Side-chain swaps in a minibinder for a DUF2116 zinc-ribbon protein

A tyrosine stood out on the strands of this target, offering a binder both a broad aromatic ring and a hydroxyl for hydrogen bonding. It belonged to a DUF2116 family Zn-ribbon domain-containing protein from Sphingobacteriaceae, at a site that mixed nonpolar side chains with lysines. The structures and binding effects described here were all inferred by computation, not observed in an experiment.

The target sequence: MEKKLCLNCNLPVTGRTDKKFCDDACRSSHHAKLGTADPDYVRQINLRLKRNRKILLSLNPDGKAKVNRKELLARGFDFQCFTGIYKTEKNACYYFCYEMGYLLLEHDYVLLVKKKH

The starting design, a helical minibinder of 80 residues: GPSGLEKELYQQEFDVYAEEMTQVAREGKGLRERILDLLEQVPVIDVLYMLHDHMKKEGFTEVAEIIREHIEEVERRMNQ

Structure prediction before any mutation:
């Protein structure tokens, strides 16, 4: 039988076969980290999505805009955070942060778009 | 046929490039090189057709011809 390890500190744990933590402090710390990671992760993603949307709104007030990828990155835009993808019949792939979208173009350009509804 | 959203998105792409090509056409310097650079950025052939029709209707004949040549090249690649 392999030595079981504390889920929090990764040190060996002795006792019942179902013991998962060294003590209550490790169990509390693990659940705090897990709880912080779970709601904090969701909160962090939501914050990034909201920031992305605000950046797109500021750069595309008129519904037609093309920017350089560097301009988005400089404002803190996170290309990994979006709410949806729309792929057209001609295989153009639009990413959306809510109603505000972007299409990656050649030469590091990015087309900014908006859903009307 | 394309969805309403797809048409909206293509129109927004068209609007950007039509404005940029019009500015290049009015400035006149380095016309072919600058128009080809813009055309290479356009990923959807439907938008290229829209740009050709627009520039032809607006009287930018040289730009319209450059777009037509580019469309023919894109269509040639699609058929290979």
């Amino acid at each position: 039988m392999e030595k079981k390890l504390c889920l929090n500190c990764n040190l060996p744990v002795t006792g019942r076969t179902d013991k998962k933590f060294c003590d209550d402090a490790c169990r509390s710390s693990h659940h705090a980290k897990l709880g912080t990671a779970d709601p904090d992760y969701v909160r962090q993603i939501n914050l990034r999505l909201k920031r992305n949307r605000k950046i797109l709104l500021s750069l595309n007030p008129d519904g037609k805009a093309k920017v350089n990828r560097k301009e988005l990155l400089a404002r803190g835009f996170d290309f990994q955070c979006f709410t949806g993808i729309y792929k057209t019949e001609k295989n153009a792939c639009y990413y959306f942060c809510y109603e505000m979208g972007y299409l990656l173009l050649e030469h590091d350009y990015v087309l900014l778009v908006k859903k009307k509804h | 046929g394309p969805s309403g959203l797809e048409k909206e998105l293509y129109q927004q792409e068209f609007d950007v490039y039509a404005e940029e090509m019009t500015q290049v056409a009015r400035e006149g310097k380095g016309l072919r090189e600058r128009i080809l650079d813009l055309l290479e950025q356009v990923p959807v052939i439907d938008v290229l057709y829209m740009l050709h029709d627009h520039m032809k209707k607006e009287g930018f004949t040289e730009v319209a011809e450059i777009i037509r040549e580019h469309i023919e090249e894109v269509e040639r690649r699609m058929n290979q």

That tyrosine was Tyr86, and the binder's first helix met it with Ser3, Leu5, Glu6 and Leu9. The helix continued across the target's Val113 and Leu111 toward Lys64 and Lys66. Further along the binder, Gln41, Pro43, Val44 and Asp46 formed another patch, reaching target residues that included Tyr109, Leu105 and Lys90. Each mutant carried one swap and was compared with the working design, meaning the best design up to that point.

Mutant 1. Asp46Trp, placed in the starting design, seemed unfavorable to predicted binding. Asp46, in the binder's third helix, had formed a salt bridge with the target's Lys90. Tryptophan still rested against that lysine but had no charge to pair with it, and the nonpolar contact was probably a poor substitute.

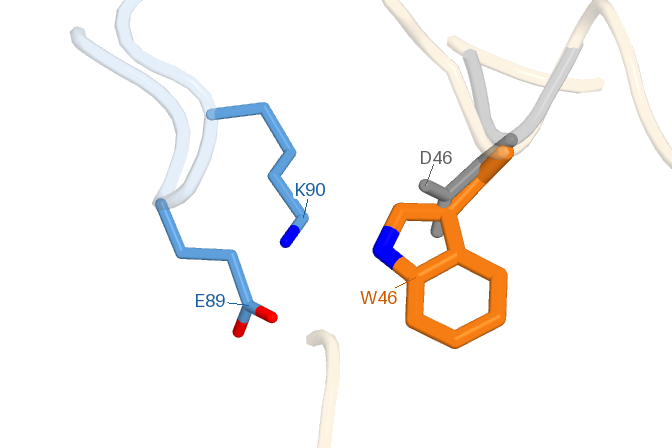
Asp46Trp near the target's Glu89 and Lys90, with the old side chain in gray, the new one in orange and target residues in blue. Dashes in these pictures mark polar contacts in a single prediction; some don't hold up in repeat predictions, and the text doesn't count them.

Mutant 2. So here was the deal with Leu9Glu: it was predicted to bind the target far worse. Leu9, in the binder's first helix, had nestled among the target's Tyr86, Tyr94, Phe96 and Val113. With glutamate there, the binder could not be placed reliably on the target. The likely reason was the cost of pulling a charged group out of water and into a hydrophobic patch.

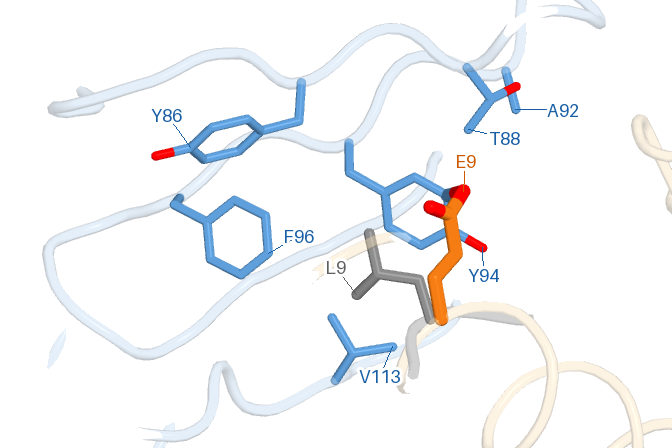
Leu9Glu among the target's Tyr86, Tyr94, Phe96 and Val113.

Mutant 3. When binding was computed for Leu38Phe, the mutant bound far less strongly than the working design. Leu38, in the binder's second helix, only grazed the target's Lys66, and phenylalanine did the same, so the contacts did not explain the drop. The larger ring may have disturbed how the binder's own helices fitted together.

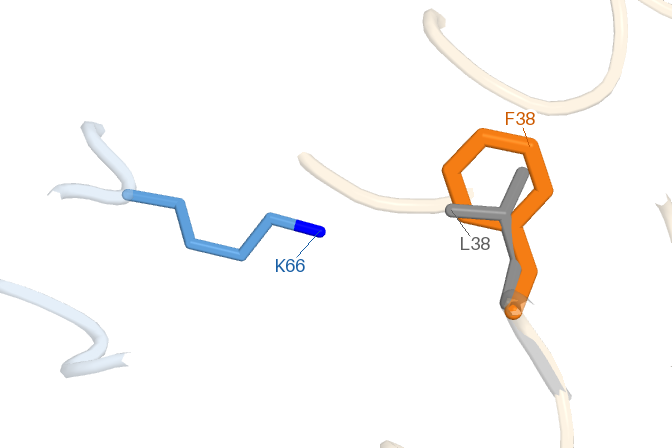
Leu38Phe with the target's Lys66.

Mutant 4. It seemed that Leu9Arg, once in the working design, was highly unfavorable to modelled binding. Where leucine had fitted against the target's aromatic rings and Val113, arginine left no trustworthy model of the complex. A long, positively charged side chain apparently suited this patch as poorly as a negative one.

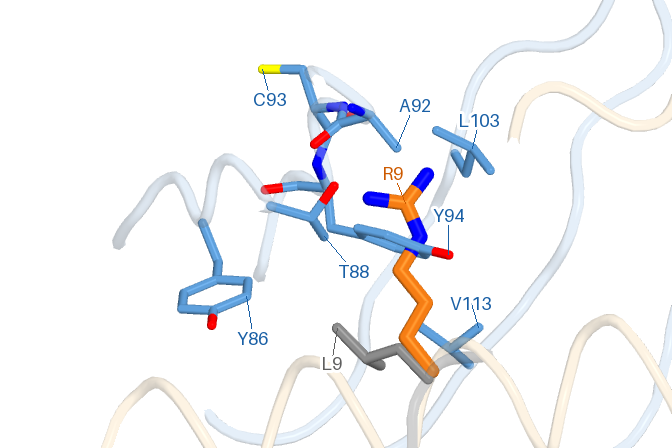
Leu9Arg laid onto the earlier design's pose, with target residues including Tyr86, Tyr94, Leu103 and Val113.

Mutant 5. Here was the story with Val16Ile: it was expected to bind worse. Both side chains reached from the binder's first helix to the target's Lys64, Ala65 and Leu111. Elsewhere, a hydrogen bond to the target's Tyr86 passed from the binder's Ser3 to the backbone of its Pro2. Perhaps valine already filled the space and the extra carbon nudged the helix.

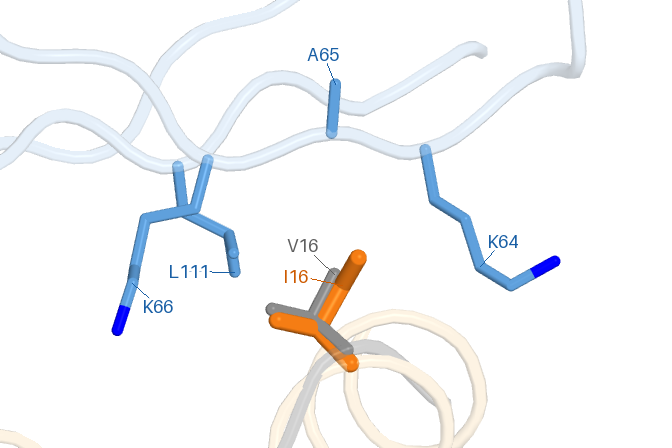
Val16Ile beside the target's Lys64, Ala65, Lys66 and Leu111.

Mutant 6. Assessed for binding, Tyr17Trp was predicted to hold the target less strongly than the working design did. Tyr17, in the binder's first helix, had only brushed the target's Lys66 and Leu105, whereas tryptophan lay against both and reached Leu111 too. The added contact did not account for a loss, though fitting in the bulkier ring may have carried a cost.

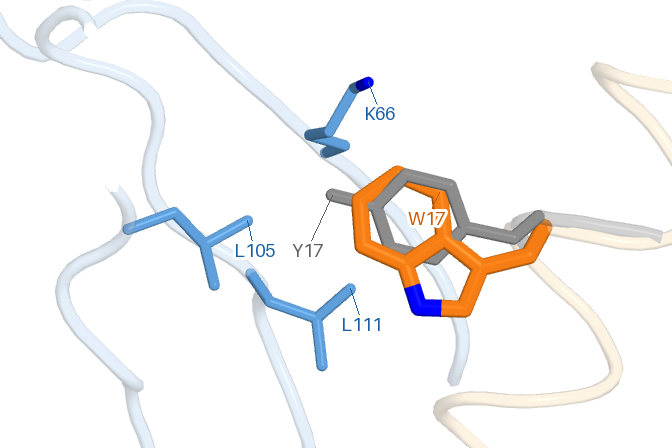
Tyr17Trp with the target's Lys66, Leu105 and Leu111.

Mutant 7. Leu5Tyr appeared to hurt predicted binding when placed in the working design. Near the start of the first helix, tyrosine kept leucine's contacts with the target's Tyr86 and Lys115. However, the binder's Ser3 lost its hydrogen bond to Tyr86, and its Leu9 lost touch with the target's Phe96, suggesting that the ring shifted this end of the helix.

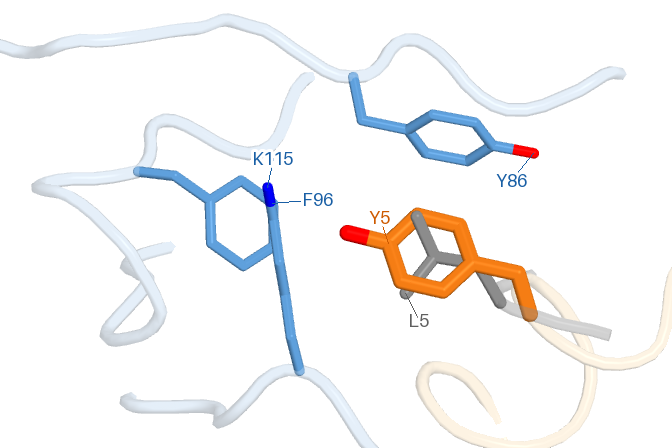
Leu5Tyr near the target's Tyr86, Phe96 and Lys115.

Mutant 8. The deal with Leu9Asp was that it bound far worse in the prediction. Leucine's seat on the target's Tyr86, Tyr94, Phe96 and Val113 again gave way to an uncertain placement of the binder. Short and charged, aspartate probably could neither fill that space nor tolerate its greasy surroundings.

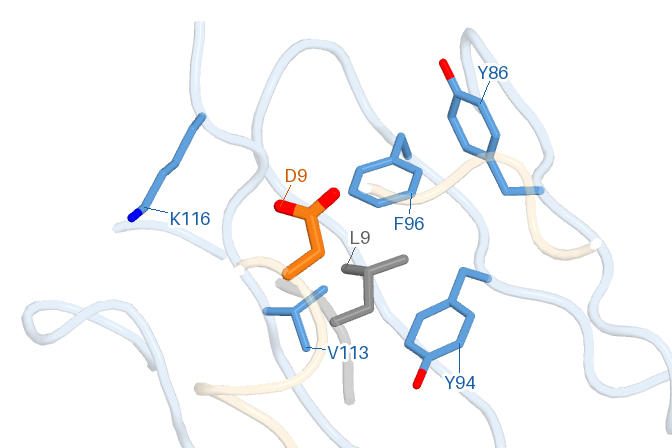
Leu9Asp with the target's Tyr86, Tyr94, Phe96, Val113 and Lys116.

Mutant 9. As for Asp46Gln, its computed binding was weaker than the working design's. The salt bridge to the target's Lys90 disappeared, and glutamine found no lasting partner on the target. Polarity alone was apparently not enough at this position, which pointed to the negative charge as the useful feature.

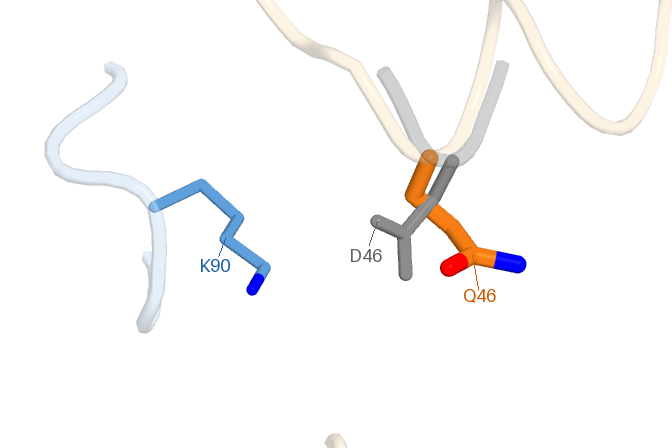
Asp46Gln with the target's Lys90.

Mutant 10. It seemed that Gln12Met, placed in the working design, was favorable to predicted binding. Gln12, in the binder's first helix, had touched the target's Val113 and hydrogen-bonded to the backbone of Lys114. Methionine gave up that bond and lay against the target's Lys64 as well as Val113, plausibly because a flexible nonpolar chain suited both the valine and the lysine's hydrocarbon stem. The binder also gained a salt bridge from Asp15 to the target's Lys64, and close contacts from Tyr17 to Lys66 and from Asp46 to Lys90. It lost the hydrogen bond from Glu8 to the target's Lys116 backbone and the contact from Leu9 to Phe96. This mutant became the working design.

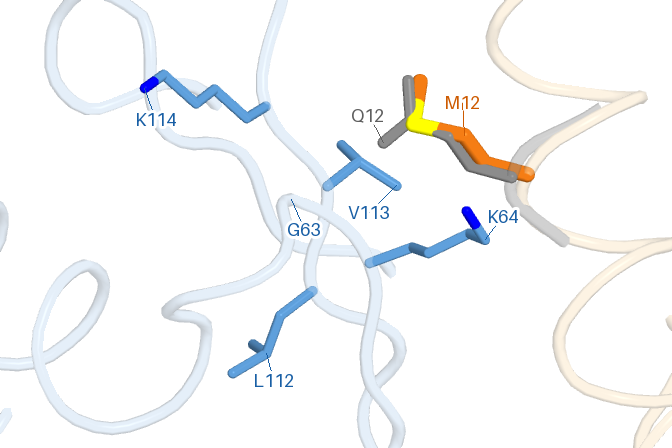
Gln12Met with target residues including Lys64, Val113 and Lys114.

Mutant 11. So here was the deal with Glu8Gln: it was modelled as binding worse. Glu8, in the binder's first helix, had leaned on the target's Lys116, and glutamine hydrogen-bonded to that residue's backbone instead. The binder's Asp46 also sat less snugly against the target's Lys90. These small changes offered no clear explanation.

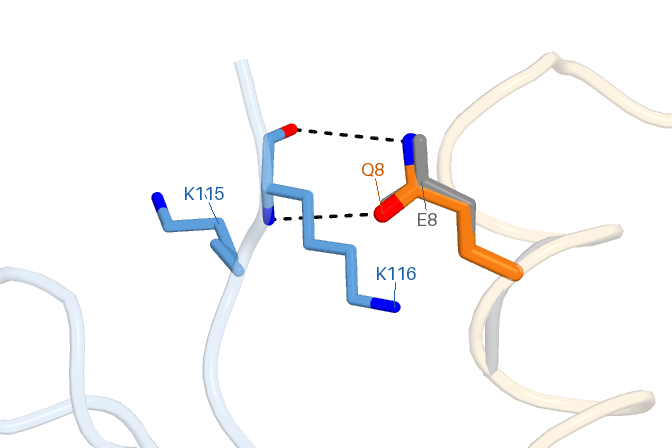
Glu8Gln beside the target's Lys115 and Lys116.

Mutant 12. When binding was computed for Glu13Met, the mutant bound more strongly than the working design. Old and new side chains both reached from the first helix to the target's Leu111, and the only change elsewhere was a looser fit of the binder's Asp46 against the target's Lys90, with the salt bridge intact. A nonpolar side chain was probably a better neighbor for leucine than a charged one. The swap joined Gln12Met in the working design.

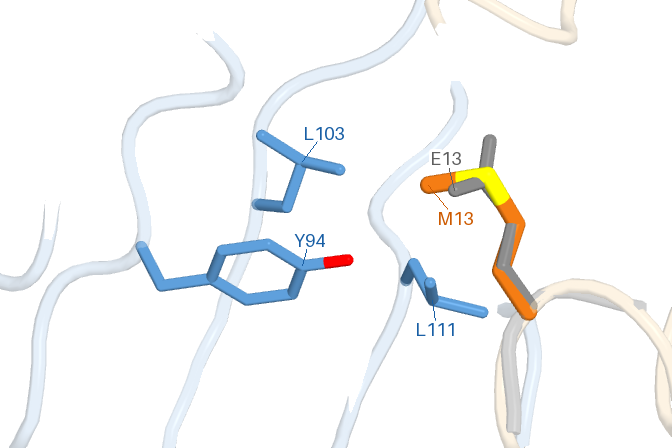
Glu13Met with the target's Tyr94, Leu103 and Leu111.

Mutant 13. Placed in this working design, Asp46Tyr appeared unfavorable to predicted binding. Like tryptophan, tyrosine replaced the salt bridge to the target's Lys90 with simple contact. The binder's Tyr10 also lost its hydrogen bond to the target's Thr88. The result again suggested that Lys90 was best met with a negative charge.

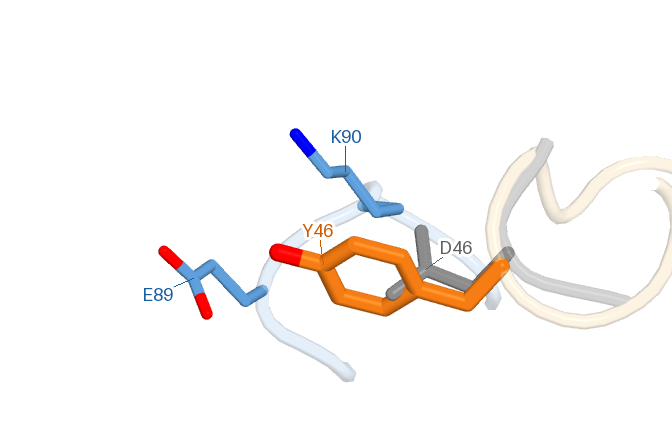
Asp46Tyr near the target's Glu89 and Lys90.

Mutant 14. The story with Glu8Thr was that it was expected to bind about the same. Threonine let go of the target's Lys116 and made no consistent contact of its own, while the binder's Ser3 picked up a hydrogen bond to the target's Tyr86. The charge at position 8 thus looked dispensable, so its loss alone was unlikely to explain the glutamine result. The working design kept Glu8.

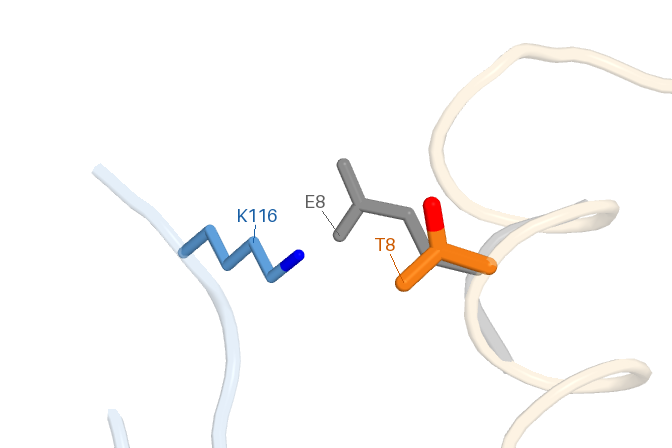
Glu8Thr with the target's Lys116.

Mutant 15. Assessed for binding, Asp15Glu was predicted to hold the target about as strongly as the working design did. Either acid, projecting from the first helix, lay along the target's Lys64 and formed a salt bridge with it. The flexible lysine presumably accommodated the extra length, and the binder's Asp15 stayed.

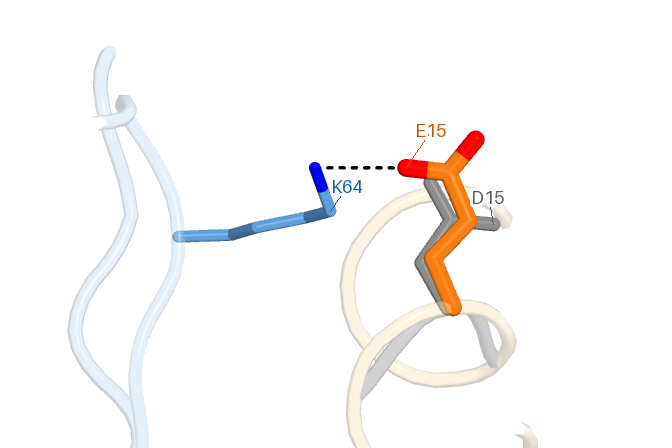
Asp15Glu beside the target's Lys64.

Mutant 16. It seemed that Tyr17His, placed in the working design, mattered little to predicted binding. Tyrosine by now sat against the target's Lys66 and Leu105, which the smaller histidine only skimmed. Gains elsewhere may have compensated: the binder's Val16 reached the target's Lys66, its Glu40 hydrogen-bonded to the target's His107, and its Asp46 settled against Lys90. The swap was not kept.

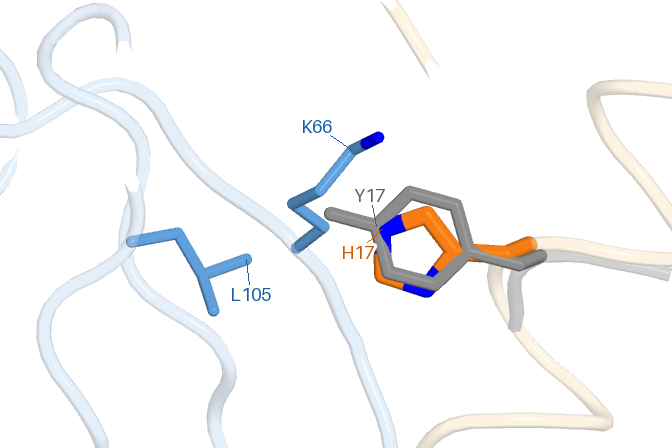
Tyr17His with the target's Lys66 and Leu105.

The best design overall was mutant 12, which carried Gln12Met and Glu13Met. It was predicted to bind far better than the starting design, and its interface was modelled with confidence.

The final sequence: GPSGLEKELYQMMFDVYAEEMTQVAREGKGLRERILDLLEQVPVIDVLYMLHDHMKKEGFTEVAEIIREHIEEVERRMNQ

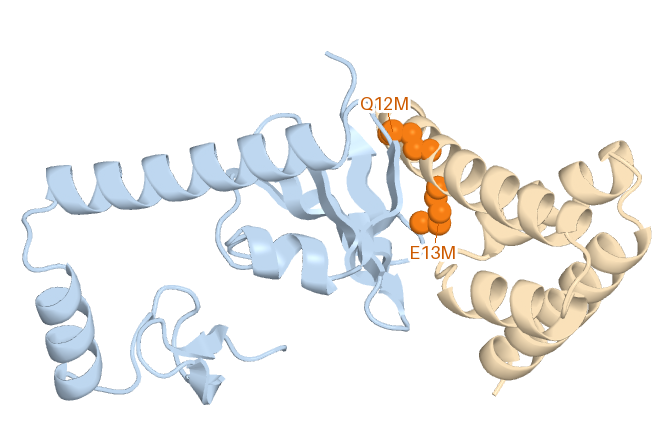
The whole final complex, with the target in pale blue, the binder in pale orange and the binder's Met12 and Met13 side chains as orange spheres.

For this target, the predictions favored a helix that laid a nonpolar stripe across the strands. The binder's Leu9 belonged against the target's Tyr86, Tyr94 and Val113. Methionine outdid the original polar residues at binder position 12, facing Lys64 and Val113, and at position 13, facing Leu111. At the ends of the stripe, leucine was preferred to tyrosine at position 5, and valine to isoleucine at position 16.

Around that stripe, the favored design met the target's lysines with acids. The binder's Asp46, paired with Lys90, beat every uncharged replacement tried, while either aspartate or glutamate served at position 15 opposite Lys64. The binder's Glu20 and Gln41 engaged the target's Lys66, and its Glu6 and Tyr10 hydrogen-bonded to Tyr86 and Thr88 respectively, though no swap tested those positions. Threonine was tolerated at binder position 8, and histidine at 17.

The predictions argued most strongly against a charge at binder position 9 and phenylalanine at 38. They also disfavored tryptophan at 17 and glutamine at 8, where added contact or a new hydrogen bond came with weaker computed binding.